A binder for this site on the plasmid maintenance system killer protein from Lactobacillaceae faces a mixed surface, where charged and polar side chains lie among methionine, leucine and proline. It must cover nonpolar atoms without stranding polar groups away from water or a partner. All structures and binding outcomes here come from computation, and none has been measured.

Target sequence: MEIQTETKKLQKQLENDSKLVKAFGSQVAKKIMQRITELRAAENLSAVSHLPPPRLHQLTGDYKDYFAVDVSSNMRMVFRGLDASGEFCVDKDAIMSIRIKEVTDYHGK

Starting minibinder, 90 residues: SKLAEAKRRFRIWAQLKKDLVYIYNTLKKQGFASKKLKKAFIKLFKEFKKATRKVIKAMKKSKGFSKLEIKALKSMYKEVKNMLKDVKRR

Predicted structure:
């Protein structure tokens, strides 16, 4: 799948290993990039496992229509899905790209 | 394309890893009692080792993967190699 980011800050972090390590530490940064590789290699979001790891799941409340995957015991990657037309979508079979909002702890959102 | 080839090899590698982890966890639950599952793990690990070399080579040739992405893949390979040590030891 194609990967977009919501912010330029996150885009620069994902494009630069040193910035990613500075922001999250070496171990979490490796897990983030493991998830990035898995998402990039997947043809649609249904190819991503709901089992731990990566434990793909849909969020609720203030994060309605967002998905998450685990990156550590207390950190998650939060994103939205986009269909082939570039429209926001929650149907995992129709999601052909994603837009990453953030990598954050669980109690942060 | 070289990027598409690397992504395809990664999907093959990821499936092999998933199968090895599943067998290992099954062995752990039974206290490593099954000689058949131990043999299956060891045989499948040989394919995983080959697939690991191929996916790393493809990732490097594509130039579409960061050094940290490749390092993360190598770390995951080492985790499964440690499982092999347990399988052989027990």
């Amino acid at each position: 799948m194609e990967i977009q980011t919501e912010t330029k800050k996150l885009q620069k972090q994902l494009e630069n290993d040193s910035k990613l390590v500075k922001a999250f530490g070496s171990q979490v940064a490796k897990k983030i990039m493991q998830r990035i590789t898995e998402l990039r290699a997947a043809e649609n979001l249904s190819a991503v496992s709901h089992l731990p790891p990566p434990r793909l799941h849909q969020l609720t409340g203030d994060y309605k229509d967002y998905f998450a995957v685990d990156v550590s015991s207390n950190m998650r990657m939060v994103f939205r899905g986009l269909d082939a037309s570039g429209e926001f979508c929650v149907d995992k079979d129709a999601i052909m790209s994603i837009r990453i909002k953030e990598v954050t702890d669980y109690h942060g959102k | 394309s070289k990027l598409a080839e690397a992504k395809r090899r990664f999907r093959i590698w990821a499936q092999l890893k998933k199968d090895l982890v599943y067998i290992y966890n099954t062995l752990k639950k039974q206290g490593f009692a099954s000689k058949k599952l131990k043999k299956a793990f060891i045989k499948l690990f040989k394919e995983f080792k080959k697939a690991t070399r191929k996916v790393i080579k493809a990732m490097k040739k594509s130039k579409g993967f960061s050094k940290l992405e490749i390092k993360a893949l190598k770390s995951m390979y080492k985790e499964v190699k440690n499982m092999l040590k347990d399988v052989k030891r027990r």

Each candidate is compared with the reference, the best design so far, which is initially the starting sequence. Residues belong to the binder unless labelled as the target's.

## Candidate 1: L68F + E79T

L68F + E79T yields a binder predicted to grip the target far less firmly than the reference. In helix 3, L68 lies against target D17, A29, K30 and M33, while E79 grazes target K31. The variant cannot be placed reliably. Phenylalanine may crowd the site, but neither mutation is isolated, and both are dropped.

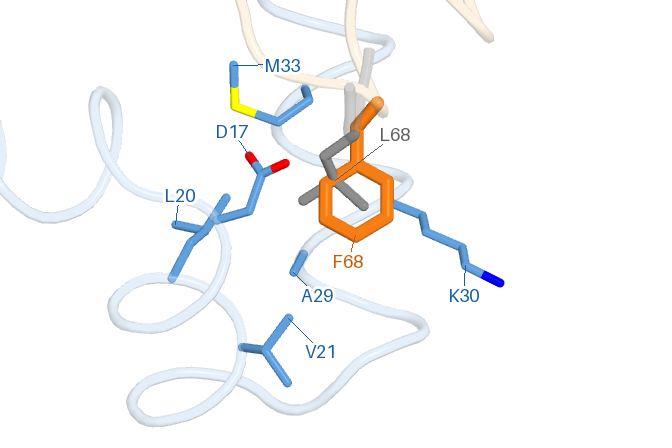
L68F (old side chain gray, new orange) among target D17, A29, K30 and M33 (blue). In every panel, a dashed line is a polar contact in that particular model; only those that persist from model to model count as bonds in the text.

## Candidate 2: K17Q + M76A

Per the model, K17Q + M76A probably boosts affinity greatly. In helix 1, K17 has no steady partner, whereas Q17 hydrogen-bonds to target Q34 and touches target P53. M76 leans on target Q34, which A76 hardly reaches. W13, K18 and V21 gain contacts with target Q34, S49 and P52, respectively, although F10 loses target A41 and L68 loses target K30.

The smaller residue at 76 may make room for the glutamine amides to pair, but the credit cannot be divided. This candidate becomes the reference.

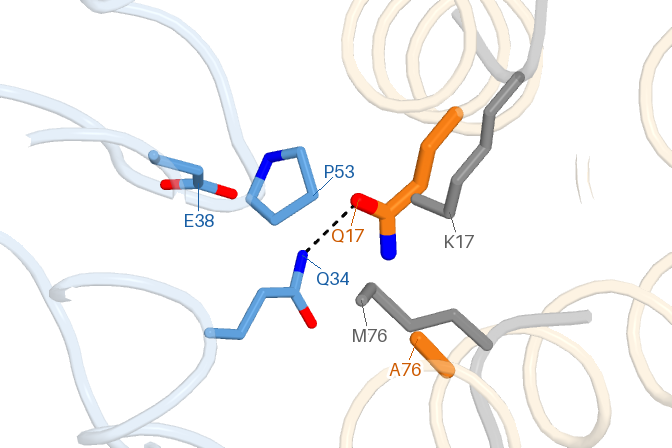
K17Q + M76A with target Q34, E38 and P53.

## Candidate 3: L3E + A72S

Introducing L3E + A72S is expected to lower binding. E3 forms a salt bridge with target R40, which L3 only brushes, and S72 keeps alanine's contact with target K30, but F65 loses target T37. Burying the serine hydroxyl could be costly, though its effect is not isolated. Neither mutation is kept.

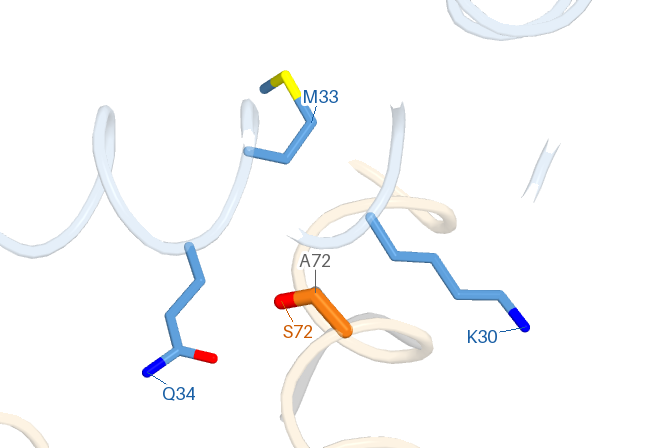
A72S with target K30, M33 and Q34.

## Candidate 4: A72E

According to the structural model, A72E sharply decreases binding, and the reference stands. Alanine fits against target K30, while glutamate gives no dependable bound structure. Despite the nearby positive charge, the space seems too tight for a longer, charged side chain.

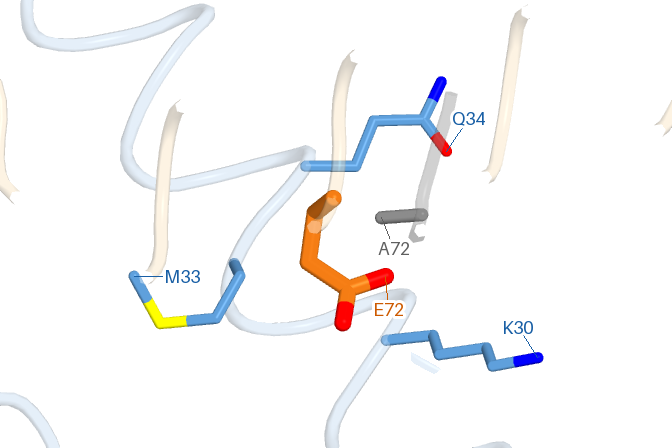
A72E beside target K30, M33 and Q34.

## Candidate 5: F10I

F10I gives a binder modelled to hold the target about as firmly as the reference. Phenylalanine covers target T37 and E38; isoleucine covers target T37 and A41. New packing by A72 and L73 may offset the loss of W13's contact with target Q34. F10 stays.

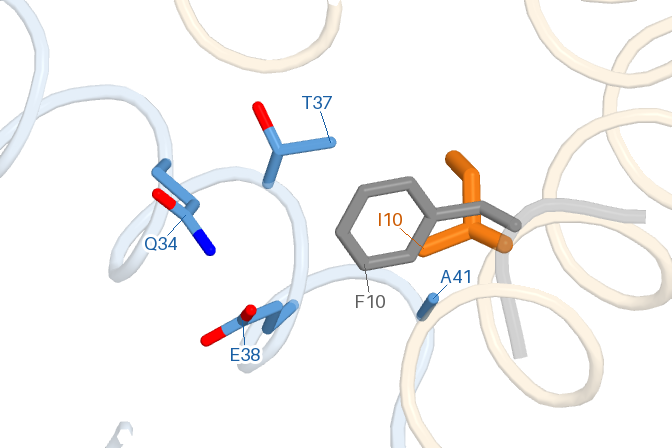
F10I with target T37, E38 and A41.

## Candidate 6: S66R

S66R probably does not alter affinity, by the model's estimate. This loop serine hydrogen-bonds to target D17. Arginine makes a salt bridge there instead, bonds to the backbone of target L14 and touches target E15 and M33. Immobilizing a long side chain may cancel those gains, and S66 remains.

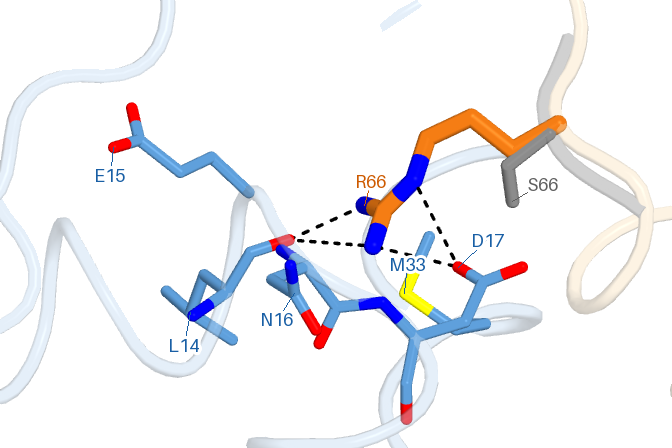
S66R near target L14, E15, D17 and M33.

## Candidate 7: K18V

Introducing K18V is predicted to raise binding. Lysine rests on target S49, while valine also meets target L51. A compact hydrophobic group plausibly suits this leucine- and proline-bearing loop better than a charge does. K18V joins the reference.

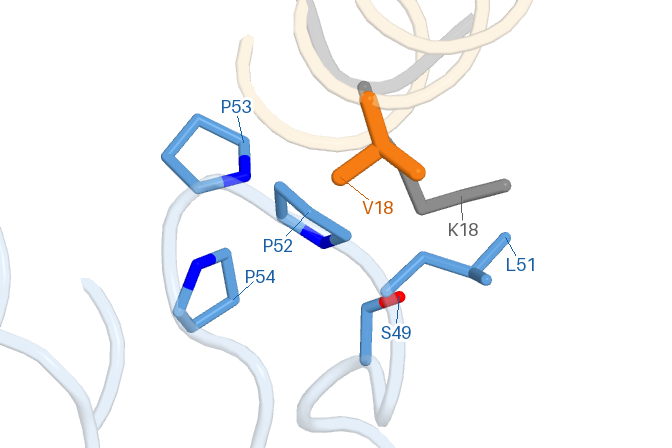
K18V beside target S49, L51, P52 and P53.

## Candidate 8: F65D + E69L

In the structural model, F65D + E69L decreases binding severely. F65 lies across target T37 and R40, and E69 touches target M33, hydrogen-bonds to target T37 and pairs with the charge of target R40. No trustworthy complex emerges for the variant. Losing either the ring or the carboxylate could be responsible, and both original residues stay.

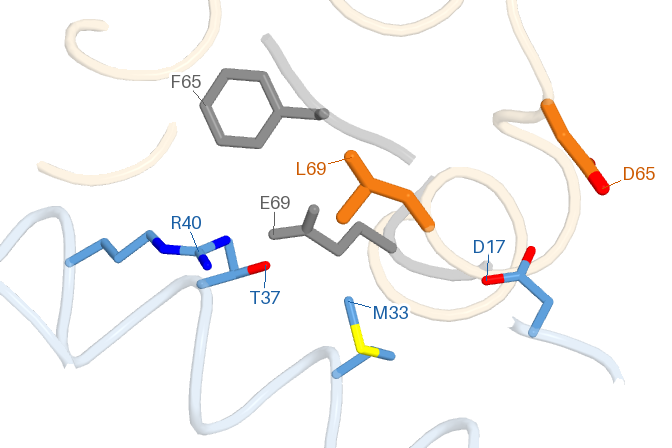
F65D + E69L with target M33, T37 and R40.

## Candidate 9: K7Y + V21F

K7Y + V21F yields a computed grip about equal to the reference's. Y7 adds target R40 to lysine's contact with target A41, and F21, like valine, covers target P52 and P53. However, G64 and F65 disengage from the target, perhaps cancelling any gain. The pair is not retained.

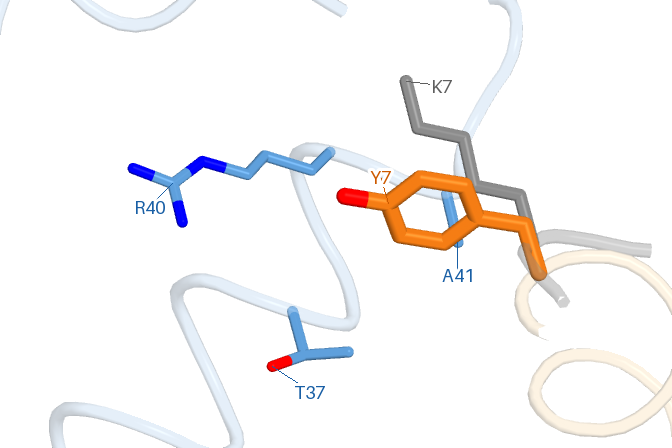
K7Y near target T37, R40 and A41.

## Candidate 10: K63G + V80I

Per the model, K63G + V80I probably leaves affinity where it is. Neither loop position 63 nor helix 3 position 80 steadily touches the target, before or after mutation. The reference is unchanged.

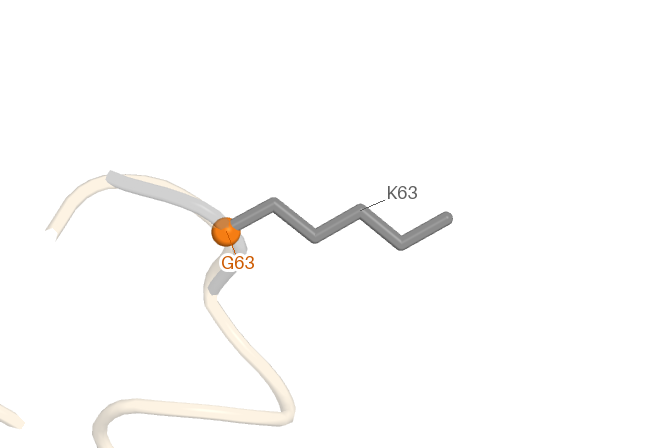
K63G, with no target residue close enough to draw.

## Candidate 11: Q17T + A72E

Introducing Q17T + A72E is expected to lower binding greatly, and both are discarded. Q17 engages target Q34 and P53, and A72 meets target K30, but the variant's placement is uncertain. Because A72E alone is similarly damaging, little can be inferred about threonine.

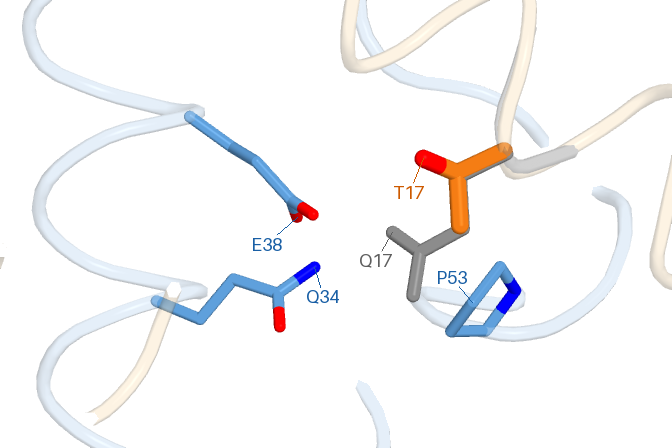
Q17T, laid onto the earlier design's pose, with target Q34, E38 and P53.

## Candidate 12: Q17W

According to the model, Q17W decreases binding. Tryptophan spreads over target Q34, E38 and P53 but lacks glutamine's hydrogen bond to target Q34. Extra packing, including by K71 and A72, apparently fails to replace that polar match. Q17 stays.

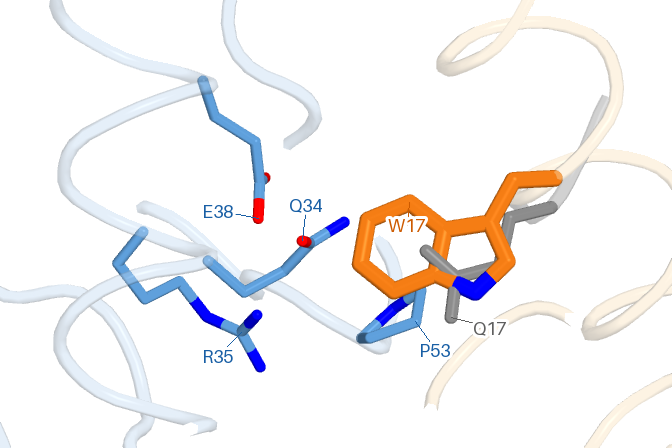
Q17W against target Q34, E38 and P53.

## Candidate 13: L68G

L68G yields a binder predicted to grip about as firmly as the reference, and is not adopted. Packing against target D17, A29 and M33 disappears, as does E69's hydrogen bond to target T37, while S75 gains target K30. The backbone hydrogen bond to target D17 survives and may matter more than the side chain.

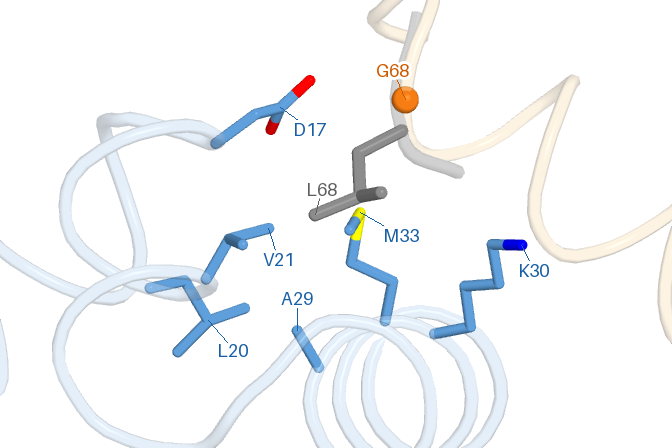
L68G among target D17, A29, K30 and M33.

## Candidate 14: Y22E

Y22E probably does not change the modelled affinity. Both side chains only skim target L51, which suggests a tolerant position at the interface edge. Y22 remains.

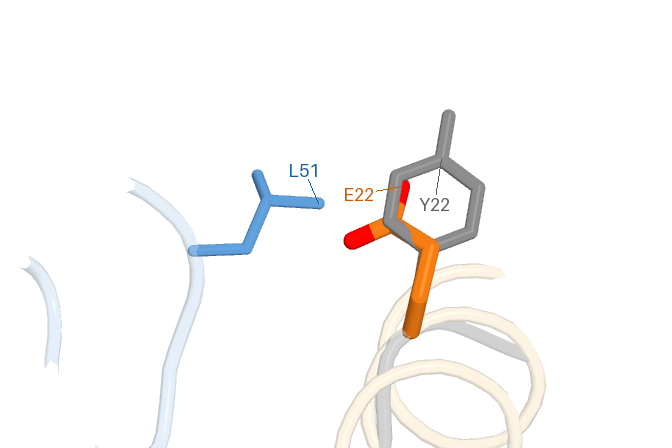
Y22E near target L51.

## Candidate 15: R11H

Introducing R11H is predicted to leave binding intact. Arginine touches target A41, bonds to its backbone and forms a salt bridge with target E43; histidine merely contacts target A47. The contacts do not explain this tolerance. R11 is retained.

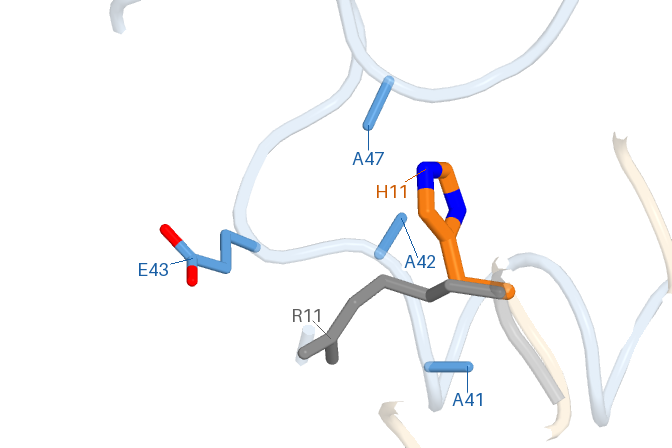
R11H with target A41, E43 and A47.

## Candidate 16: G64Q + A76L

In the structural model, G64Q + A76L decreases binding, so neither is kept. Position 64 preserves its backbone bond to target R40. Unlike alanine, L76 presses on target Q34, which loses its hydrogen bond with Q17, although F10 and K71 gain contacts. Bulk at 76 is a plausible cause, but is not tested alone.

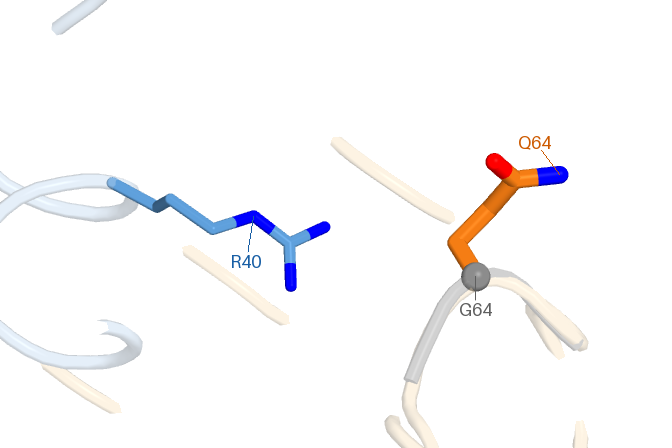
G64Q beside target R40.

## Candidate 17: R11Y + L68R

R11Y + L68R gives a weaker predicted grip than the reference, which stands. Y11 exchanges target A41 and E43 for target A47. R68 reaches target L14 and E15 but loses the backbone bond to target D17. S66 also loses its bond to target D17, and F65 leaves target R40. Disturbed anchoring here may explain the decline, though either mutation could contribute.

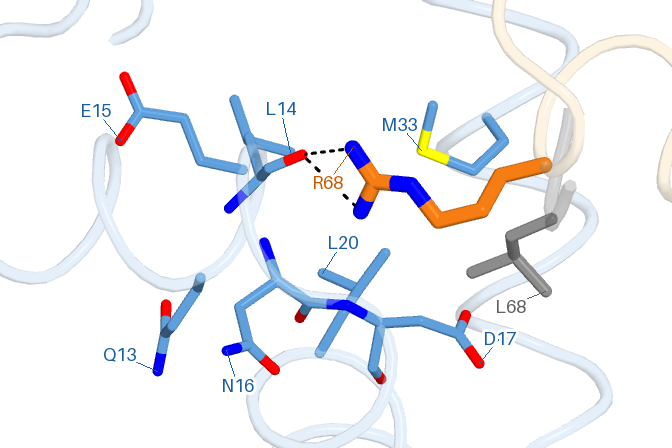
L68R among target L14, E15, D17 and M33.

## Candidate 18: Q17N + E79D

Per the model, Q17N + E79D probably does not alter affinity. N17 keeps the hydrogen bond to target Q34 and the contact with target P53, and D79 keeps the salt bridge with target K31, though W13 loses target Q34. Shorter side chains of the same chemistry seem sufficient. The reference is unchanged.

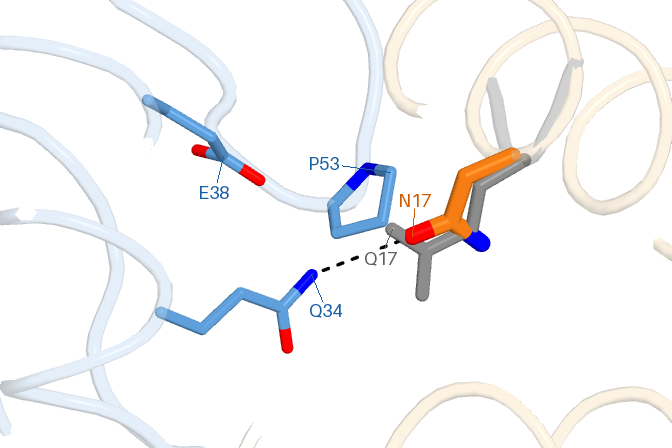
Q17N with target Q34, E38 and P53.

## What the predictions favor

The best design overall is candidate 7, which carries K17Q + K18V + M76A. It is predicted to bind far better than the start, and its interface is modelled with confidence.

Final sequence: SKLAEAKRRFRIWAQLQVDLVYIYNTLKKQGFASKKLKKAFIKLFKEFKKATRKVIKAMKKSKGFSKLEIKALKSAYKEVKNMLKDVKRR

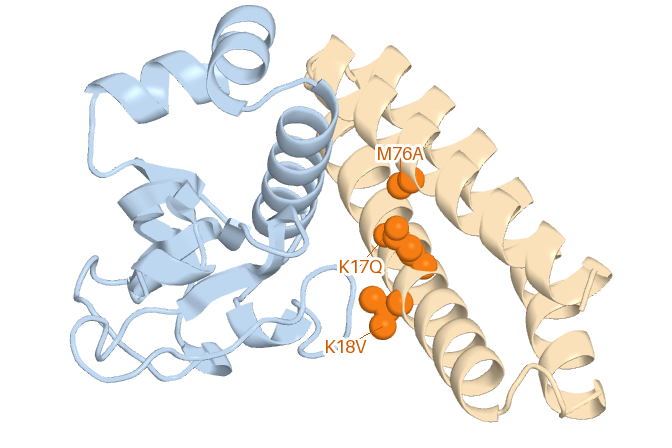
The final complex, with the target pale blue, the binder pale orange and side chains that differ from the start as orange spheres.

On helix 1, the predictions favor an amide at 17 to pair with target Q34, a compact hydrophobic residue at 18 against target L51, and nonpolar packing at 10 and 21. On helix 3, they favor alanine at 72 and probably at 76. In the preceding loop and early helix 3, they favor keeping F65 and E69 together against target T37 and R40, and preserving the bonds from position 66 and the backbone of 68 to target D17.

The clearest things to avoid are glutamate at 72 and tryptophan at 17. Paired mutations also caution against bulk at 76 and phenylalanine or arginine at 68. Additional contacts alone do not ensure stronger predicted binding.